# Substitutions in a minibinder against a Tistrella effector binding domain

The starting design is a helical minibinder of 66 residues, modelled with its second and third helices against a patch made mostly of target loops. The target is a bacterial transcription activator effector binding domain-containing protein from Tistrella.

Target sequence: MTDIATPPPGFSRCRSGGFAVTGLAAIVSNDDPDAIGALWGRWFAERPLEGRPCAEAATFAVYDRYQGDHSAPFRLTIGRVLVPGLAVPDGLIRIDLAAADFLVLQTAGPQPAALAAGWARIWQTLPDRAFRADFDRWPDAEPDRADIHVELRA

Starting design: NSNEETRPEIERIEALLRELEADGHPDAEPIRAHFEDIVENVDDVEERRARLRFVIKILEDLLAAR

Co-folded model of the target and the binder:
């Protein structure tokens, strides 16, 4: 059990209701950053949800199916929240994220370095996480901002 | 209350949805349900306005693409 009654400096605590992300997915690891970069490259090049009605003005990077801690493989999904009820386009997957409590760390500045520094801090500060599903939220209007969401155990 | 504070957005969405529905667009029904959920369940006025304005953008983009 992670005992976070008071969030560490720079973090806030947030309850999130359940939602779904639809996007491109791959099994990757932090030890192979080229694989992570390749999935982002496909996302930008293929624009697989261009023209589809989205429920949020943001892009999500979802981390789930961890095979261990942050040093082990996991699934990365890059996608968006579609208006509920829309079909999942061919070649994409839908991930249903359960309602959960998160610690949120806002990162801002040159990316991806600011995000990477945020995650490095999380790895050092929060070793006892749920490891179920975490995500970064990239608001459309603020390209230098990404908000890391780390799931807390129930 | 909240409906009065976001009436311009609601009225715009209703007009755009009527247009999309008249076209028989397959996304019209899901978007209407999403719009109604925002009106019913999003209590914070600024969050509600932001979400409704994004629905307007979605509808305008779909209608412009026909």
């Amino acid at each position: 059990m992670t005992d976070i009654a008071t969030p560490p400096p720079g973090f806030s605590r947030c309850r999130s209701g359940g939602f779904a992300v639809t996007g491109l997915a791959a099994i990757v690891s932090n030890d192979d950053p080229d694989a992570i970069g390749a999935l982002w490259g496909r996302w930008f090049a293929e624009r697989p949800l261009e023209g589809r009605p989205c429920a949020e003005a943001a892009t999500f990077a979802v981390y789930d199916r961890y095979q261990g801690d942050h040093s082990a493989p996991f699934r990365l999904t890059i996608g968006r929240v579609l208006v509920p009820g829309l079909a999942v386009p061919d070649g994409l997957i839908r991930i249903d994220l359960a309602a959960a409590d998160f610690l949120v760390l806002q990162t801002a500045g040159p990316q991806p370095a600011a995000l990477a520094a945020g995650w490095a801090r999380i790895w050092q500060t929060l070793p006892d996480r749920a490891f179920r599903a975490d995500f970064d939220r990239w608001p459309d209007a603020e390209p230098d901002r990404a908000d890391i969401h780390v799931e807390l155990r129930a | 209350n909240s409906n009065e504070e976001t009436r311009p957005e609601i009225e715009r969405i209703e007009a755009l949805l009527r247009e999309l529905e008249a076209d028989g667009h397959p996304d019209a029904e899901p978007i209407r349900a999403h719009f109604e959920d925002i009106v019913e369940n999003v209590d914070d006025v600024e969050e509600r306005r932001a979400r409704l304005r994004f629905v307007i953008k979605i509808l305008e983009d779909l209608l412009a693409a026909r």

Binder residues Asp27, Ile31 and Ile58 gather around target Pro53. The binder's Pro30 meets target Leu86, its His34 meets target Ala55 and Val83, and its Phe54 lies along target Cys54 to Ala57. All structures and outcomes here are computed predictions, unverified by measurement.

Each step alters the reference, meaning the best design so far. Substitutions always name binder residues.

## Step 1: Ile31Ala

Ile31, on binder helix 2, rests against target Pro53. Does Ile31Ala compromise recognition of the target?

Prediction: Yes, severely. The model finds no reliable placement for the binder, perhaps because alanine is too short to reach the proline ring.

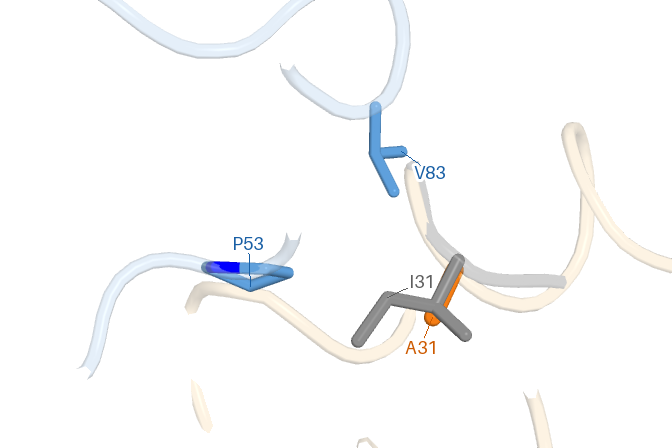
Ile31Ala overlaid on the earlier pose, with the old side chain gray, the new one orange, and target Pro53 and Val83 blue. These views use one predicted model apiece and draw its polar contacts as dashes; the text goes by what most predictions agree on, which may be fewer bonds.

## Step 2: Ile31Leu

The same isoleucine beside target Pro53 becomes its isomer, leucine. Is Ile31Leu an upgrade?

Prediction: No, a downgrade, though milder than with alanine. The pose is again uncertain, suggesting that shape matters as well as nonpolar bulk.

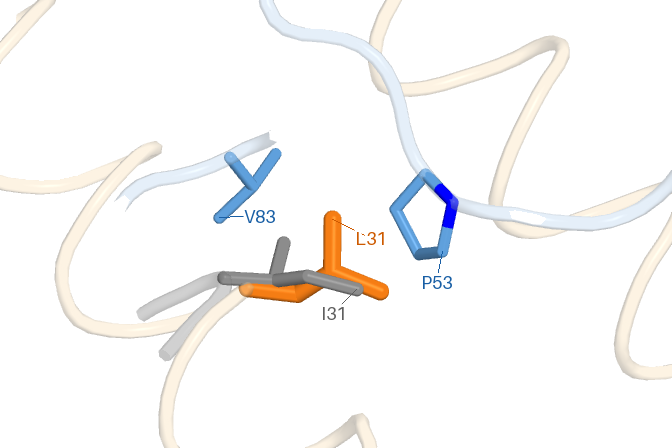
Ile31Leu beside target Pro53 and Val83.

## Step 3: Pro30Asp

Pro30, on binder helix 2, touches target Leu86. How does Pro30Asp alter the way the binder recognises the target?

Prediction: Recognition worsens sharply, and no dependable pose emerges. A charged carboxylate is probably a poor partner for leucine.

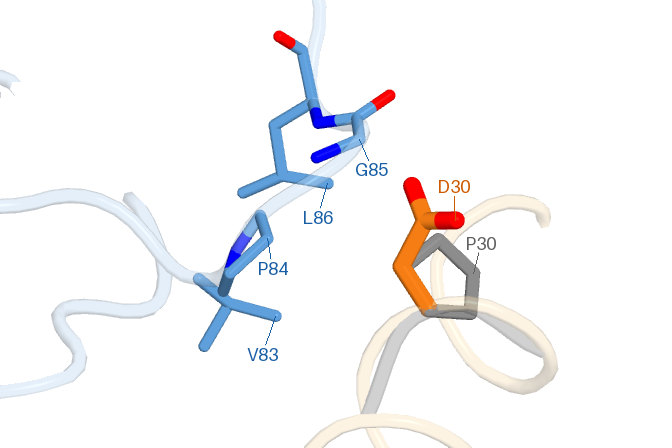
Pro30Asp overlaid on the earlier pose, near target Val83 to Leu86.

## Step 4: Pro30Ile and Phe54Ala

Binder Pro30 meets target Leu86, while Phe54, on binder helix 3, covers target Cys54 to Ala57. Do Pro30Ile and Phe54Ala compromise recognition?

Prediction: Yes, badly. The binder has no clear placement. Losing the aromatic surface could be responsible, but the two effects cannot be separated.

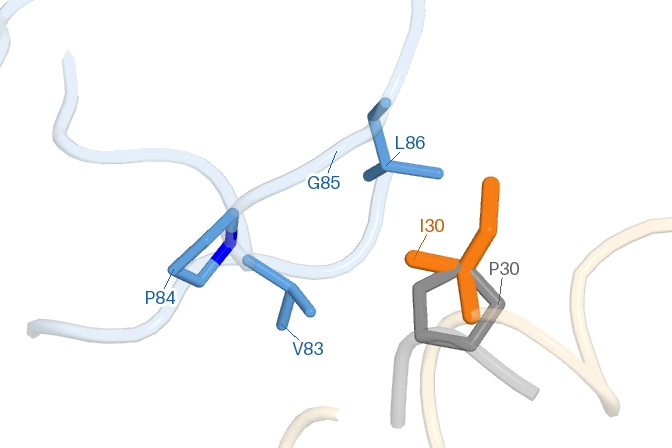
Pro30Ile near target Val83 to Leu86.

## Step 5: Asp27Leu

Asp27, on binder helix 2, borders target Pro53. Is Asp27Leu an upgrade?

Prediction: No, a steep downgrade, with the pose left in doubt. Leucine might seem a natural partner for proline, and the contacts do not explain the loss.

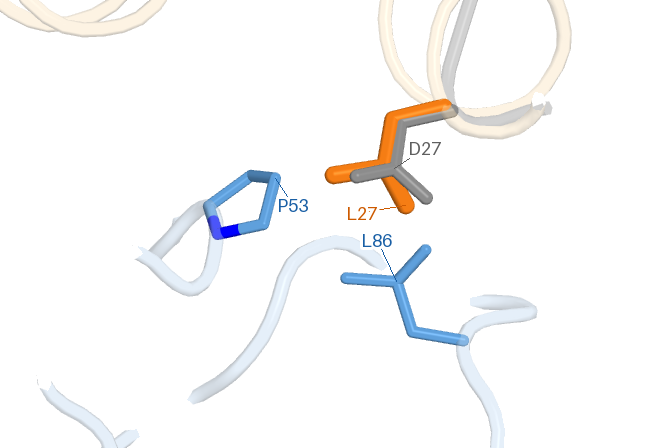
Asp27Leu overlaid on the earlier pose, with target Pro53 and Leu86.

## Step 6: Phe54Arg

Binder Phe54 spans target Cys54, Ala55, Glu56 and Ala57. How does Phe54Arg alter recognition?

Prediction: Recognition improves, and this variant becomes the reference. Arginine lies against target Glu56 and Ala57 and hydrogen bonds to the backbone of target Cys54. Combining packing with a polar anchor plausibly outweighs the nearby positive charge of target Arg80. Elsewhere, binder Pro30 picks up target Gly85, and binder Asp27 leaves target Pro53.

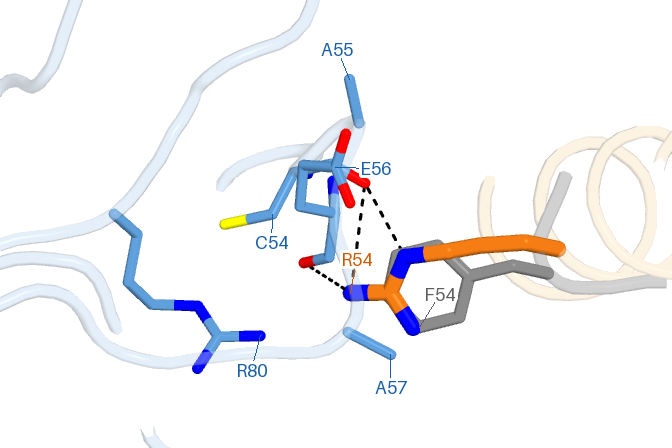
Phe54Arg with target Cys54 to Ala57 and Arg80.

## Step 7: Ile58Leu

Ile58, on binder helix 3, presses against target Pro53. Does Ile58Leu compromise recognition?

Prediction: Yes, greatly. No convincing pose remains. Moving the side chain's branch point probably spoils the fit against the ring.

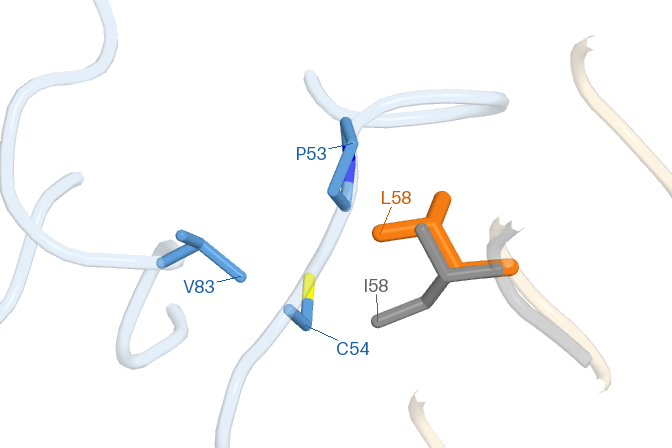
Ile58Leu overlaid on the earlier pose, with target Pro53, Cys54 and Val83.

## Step 8: Ile31Val and Val42Ile

Binder Ile31 touches target Pro53, whereas Val42, in a binder loop, has no consistent target partner. Is Ile31Val with Val42Ile an upgrade?

Prediction: Yes, an upgrade, and both enter the reference. Binder Val31 still meets target Pro53, and binder Ile42 makes no lasting contact. Binder Asp27 trades target Leu86 for Pro53, while binder Pro30 releases target Gly85. The smaller valine may let helix 2 settle better, but neither substitution can be credited alone.

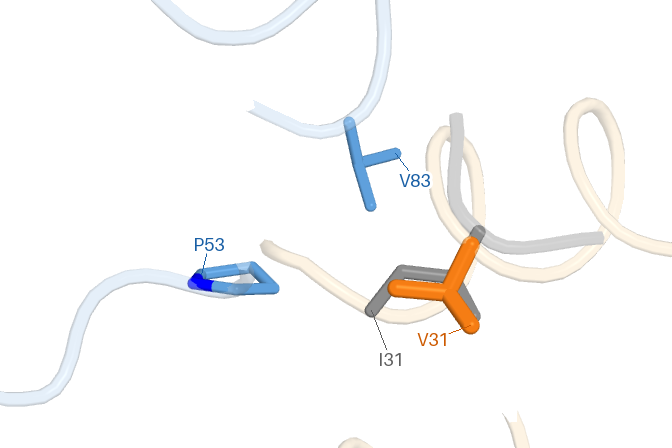
Ile31Val beside target Pro53 and Val83.

## Step 9: Ile58Phe

Binder Ile58 offers target Pro53 a branched aliphatic surface. How does the aromatic ring of Ile58Phe alter recognition?

Prediction: Recognition becomes much worse, with no trustworthy placement. The larger side chain may crowd the target loop.

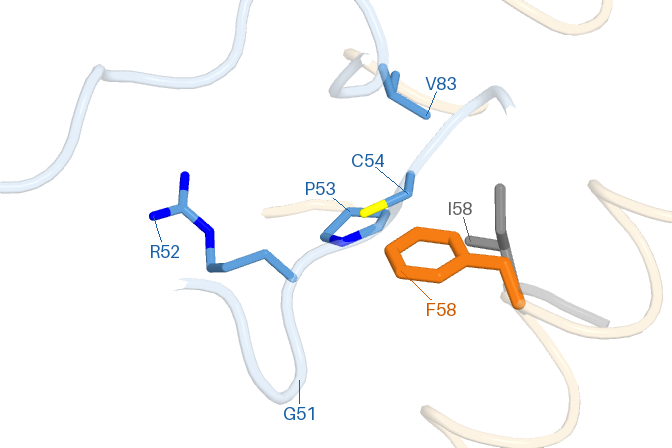
Ile58Phe overlaid on the earlier pose, near target Gly51 to Cys54 and Val83.

## Step 10: Val31Ile and Arg54Asn

Binder Val31 touches target Pro53. Binder Arg54 hydrogen bonds to target Cys54 and rests on target Ala57. Do Val31Ile and Arg54Asn compromise recognition?

Prediction: No, recognition is essentially unaffected, and the reference stays. Isoleucine keeps the proline contact. Asparagine keeps the backbone hydrogen bond but loses target Ala57, and binder His34 loses target Pro84. Less repulsion from target Arg80 may offset the reduced packing.

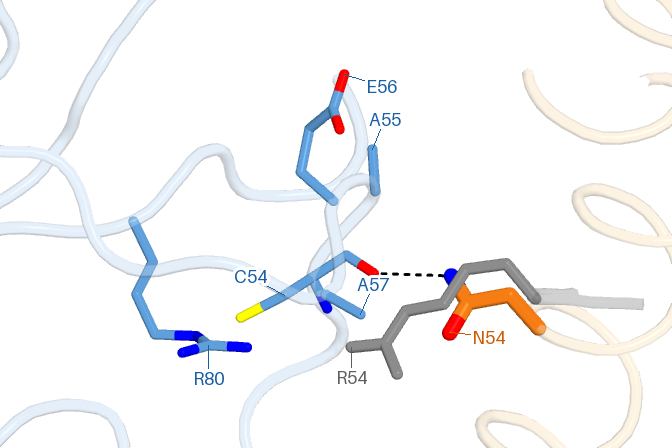
Arg54Asn with target Cys54 to Ala57 and Arg80.

## Step 11: Arg54Ala

Binder Arg54 reaches the target's Cys54 backbone and Ala57, close to its Arg80. Is Arg54Ala an upgrade?

Prediction: No, a major downgrade, leaving the pose unresolved. Alanine removes the like charge, but giving up both the hydrogen bond and the packing probably costs far more.

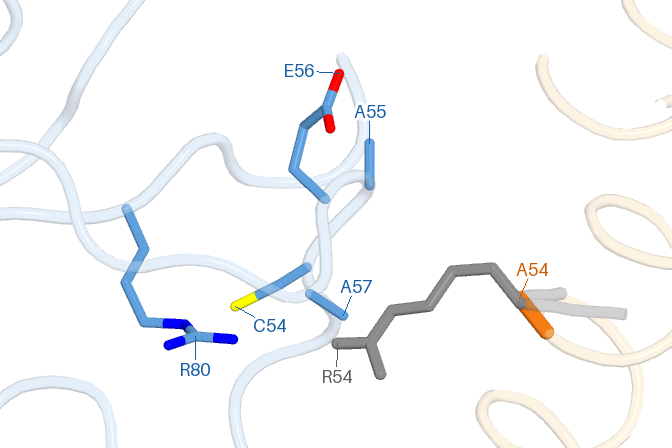
Arg54Ala with target Cys54 to Ala57 and Arg80.

## Step 12: Ile58Val

Binder Ile58, against target Pro53, is shortened by one carbon. How does Ile58Val alter recognition?

Prediction: Recognition worsens greatly, and the binder cannot be placed reliably. Taken with leucine and phenylalanine, this suggests that the position needs both isoleucine's length and its branching.

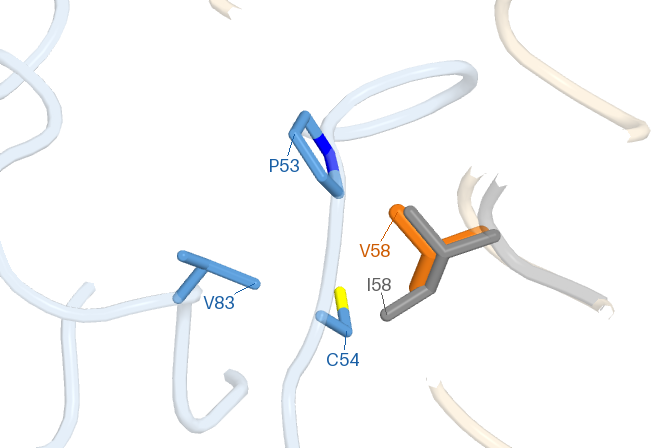
Ile58Val beside target Pro53, Cys54 and Val83.

## Step 13: His34Trp

In the reference, His34 on binder helix 2 touches target Val83 and Pro84. Does His34Trp compromise recognition?

Prediction: No, recognition improves, giving a new reference. Tryptophan keeps both contacts and adds target Ala55. Its broader ring appears to bridge the two target loops.

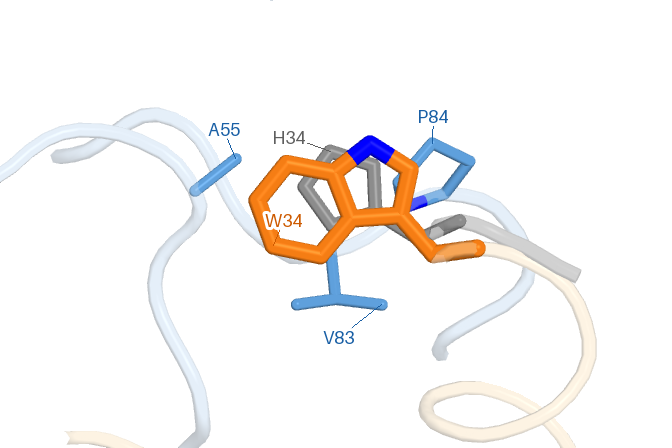
His34Trp with target Ala55, Val83 and Pro84.

## Step 14: Arg54Asn

Binder Arg54 still engages the target's Cys54 backbone and Ala57. Is Arg54Asn, now on its own, an upgrade?

Prediction: No, a large downgrade, without a credible pose. In step 10 the binder carries Ile31 and His34, and here Val31 and Trp34, so tolerance of asparagine seems to depend on one or both positions.

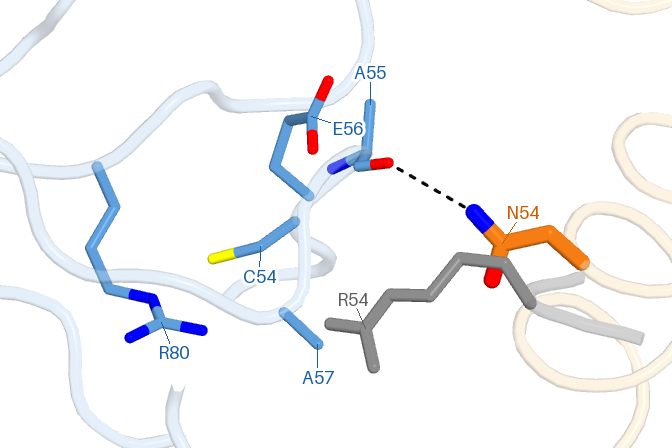
Arg54Asn near target Cys54 to Ala57 and Arg80.

## Step 15: Leu62Tyr

Leu62, on binder helix 3, only grazes target Gly51. How does Leu62Tyr alter recognition?

Prediction: Recognition deteriorates sharply. Tyrosine reaches target Pro53, but binder Asp27 and Val31 both lose it. Binder Asp27 shifts to target Leu86, and binder Pro30 gains target Gly85. The bulky ring seems to displace better partners of the proline.

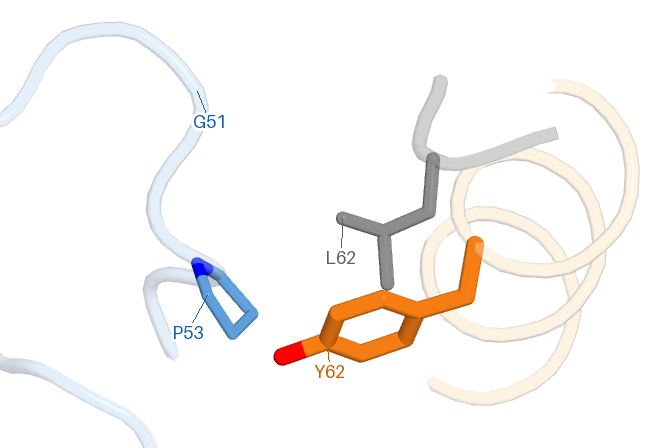
Leu62Tyr beside target Gly51 and Pro53.

## Step 16: Arg54Tyr

Binder Arg54 pairs a hydrogen bond to target Cys54 with contact at target Ala57. Does Arg54Tyr compromise recognition?

Prediction: Yes, heavily. Yet tyrosine keeps the backbone bond and covers target Ala55 to Ala57, and binder Leu62 gains target Pro53. Binder Trp34 loses target Pro84, hinting at a shifted fit, but the contacts hardly explain so large a decline.

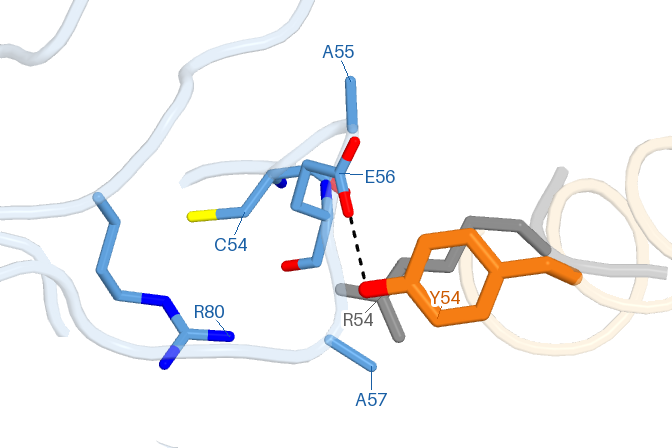
Arg54Tyr with target Cys54 to Ala57 and Arg80.

## Step 17: Pro30Phe and Val31Ile

Binder Pro30 and Val31 sit against target Leu86 and Pro53, respectively. Is Pro30Phe with Val31Ile an upgrade?

Prediction: No, a severe downgrade, with no well-defined pose. Earlier references accommodate Ile31, so replacing the compact, rigid proline is the likelier cause, though this pairing cannot establish it.

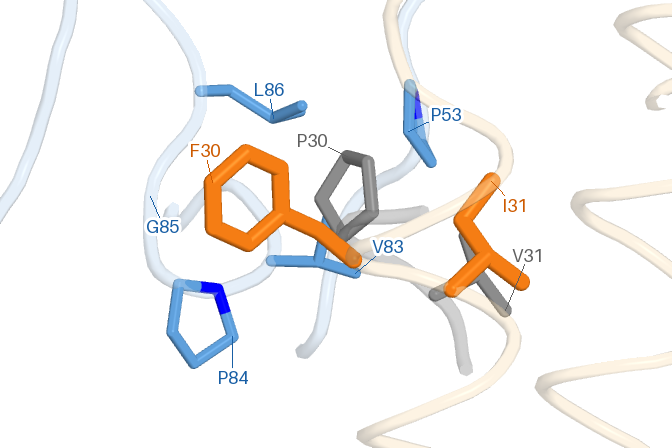
Pro30Phe and Val31Ile near target Pro53 and Val83 to Leu86.

## The final design

The best design overall comes from step 13 and carries Ile31Val, His34Trp, Val42Ile and Phe54Arg. It is predicted to recognise the target far better than the starting design, and its interface is modelled with confidence.

Final sequence: NSNEETRPEIERIEALLRELEADGHPDAEPVRAWFEDIVENIDDVEERRARLRRVIKILEDLLAAR

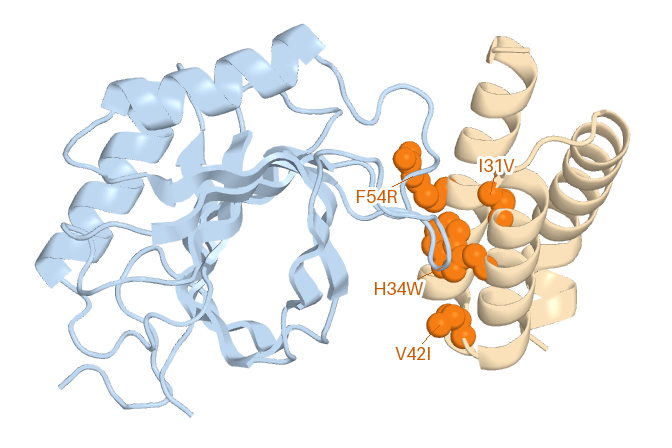
The final complex, with the target pale blue, the binder pale orange, and side chains that differ from the start as orange spheres.

## What this target wants from a binder

The predictions favor a close fit around target Pro53, supplied by binder Asp27, Val31 and Ile58. Binder position 31 suits a beta-branched residue, valine or isoleucine, while position 58 prefers isoleucine to every alternative tried. Beside them, the favored binder keeps a compact Pro30 against target Leu86 and spreads a broad Trp34 across target Ala55, Val83 and Pro84.

At binder position 54, the predictions favor arginine, which hydrogen bonds to the target's Cys54 backbone and touches its Ala57 despite the nearby like charge. That bond alone appears insufficient, since tyrosine makes it and fares poorly, and asparagine is tolerated in only one setting.

The predictions argue against trimming binder positions 31 or 54 to alanine, placing leucine at 27 or 31, replacing Pro30, or adding a bulky ring at 62 that competes for target Pro53.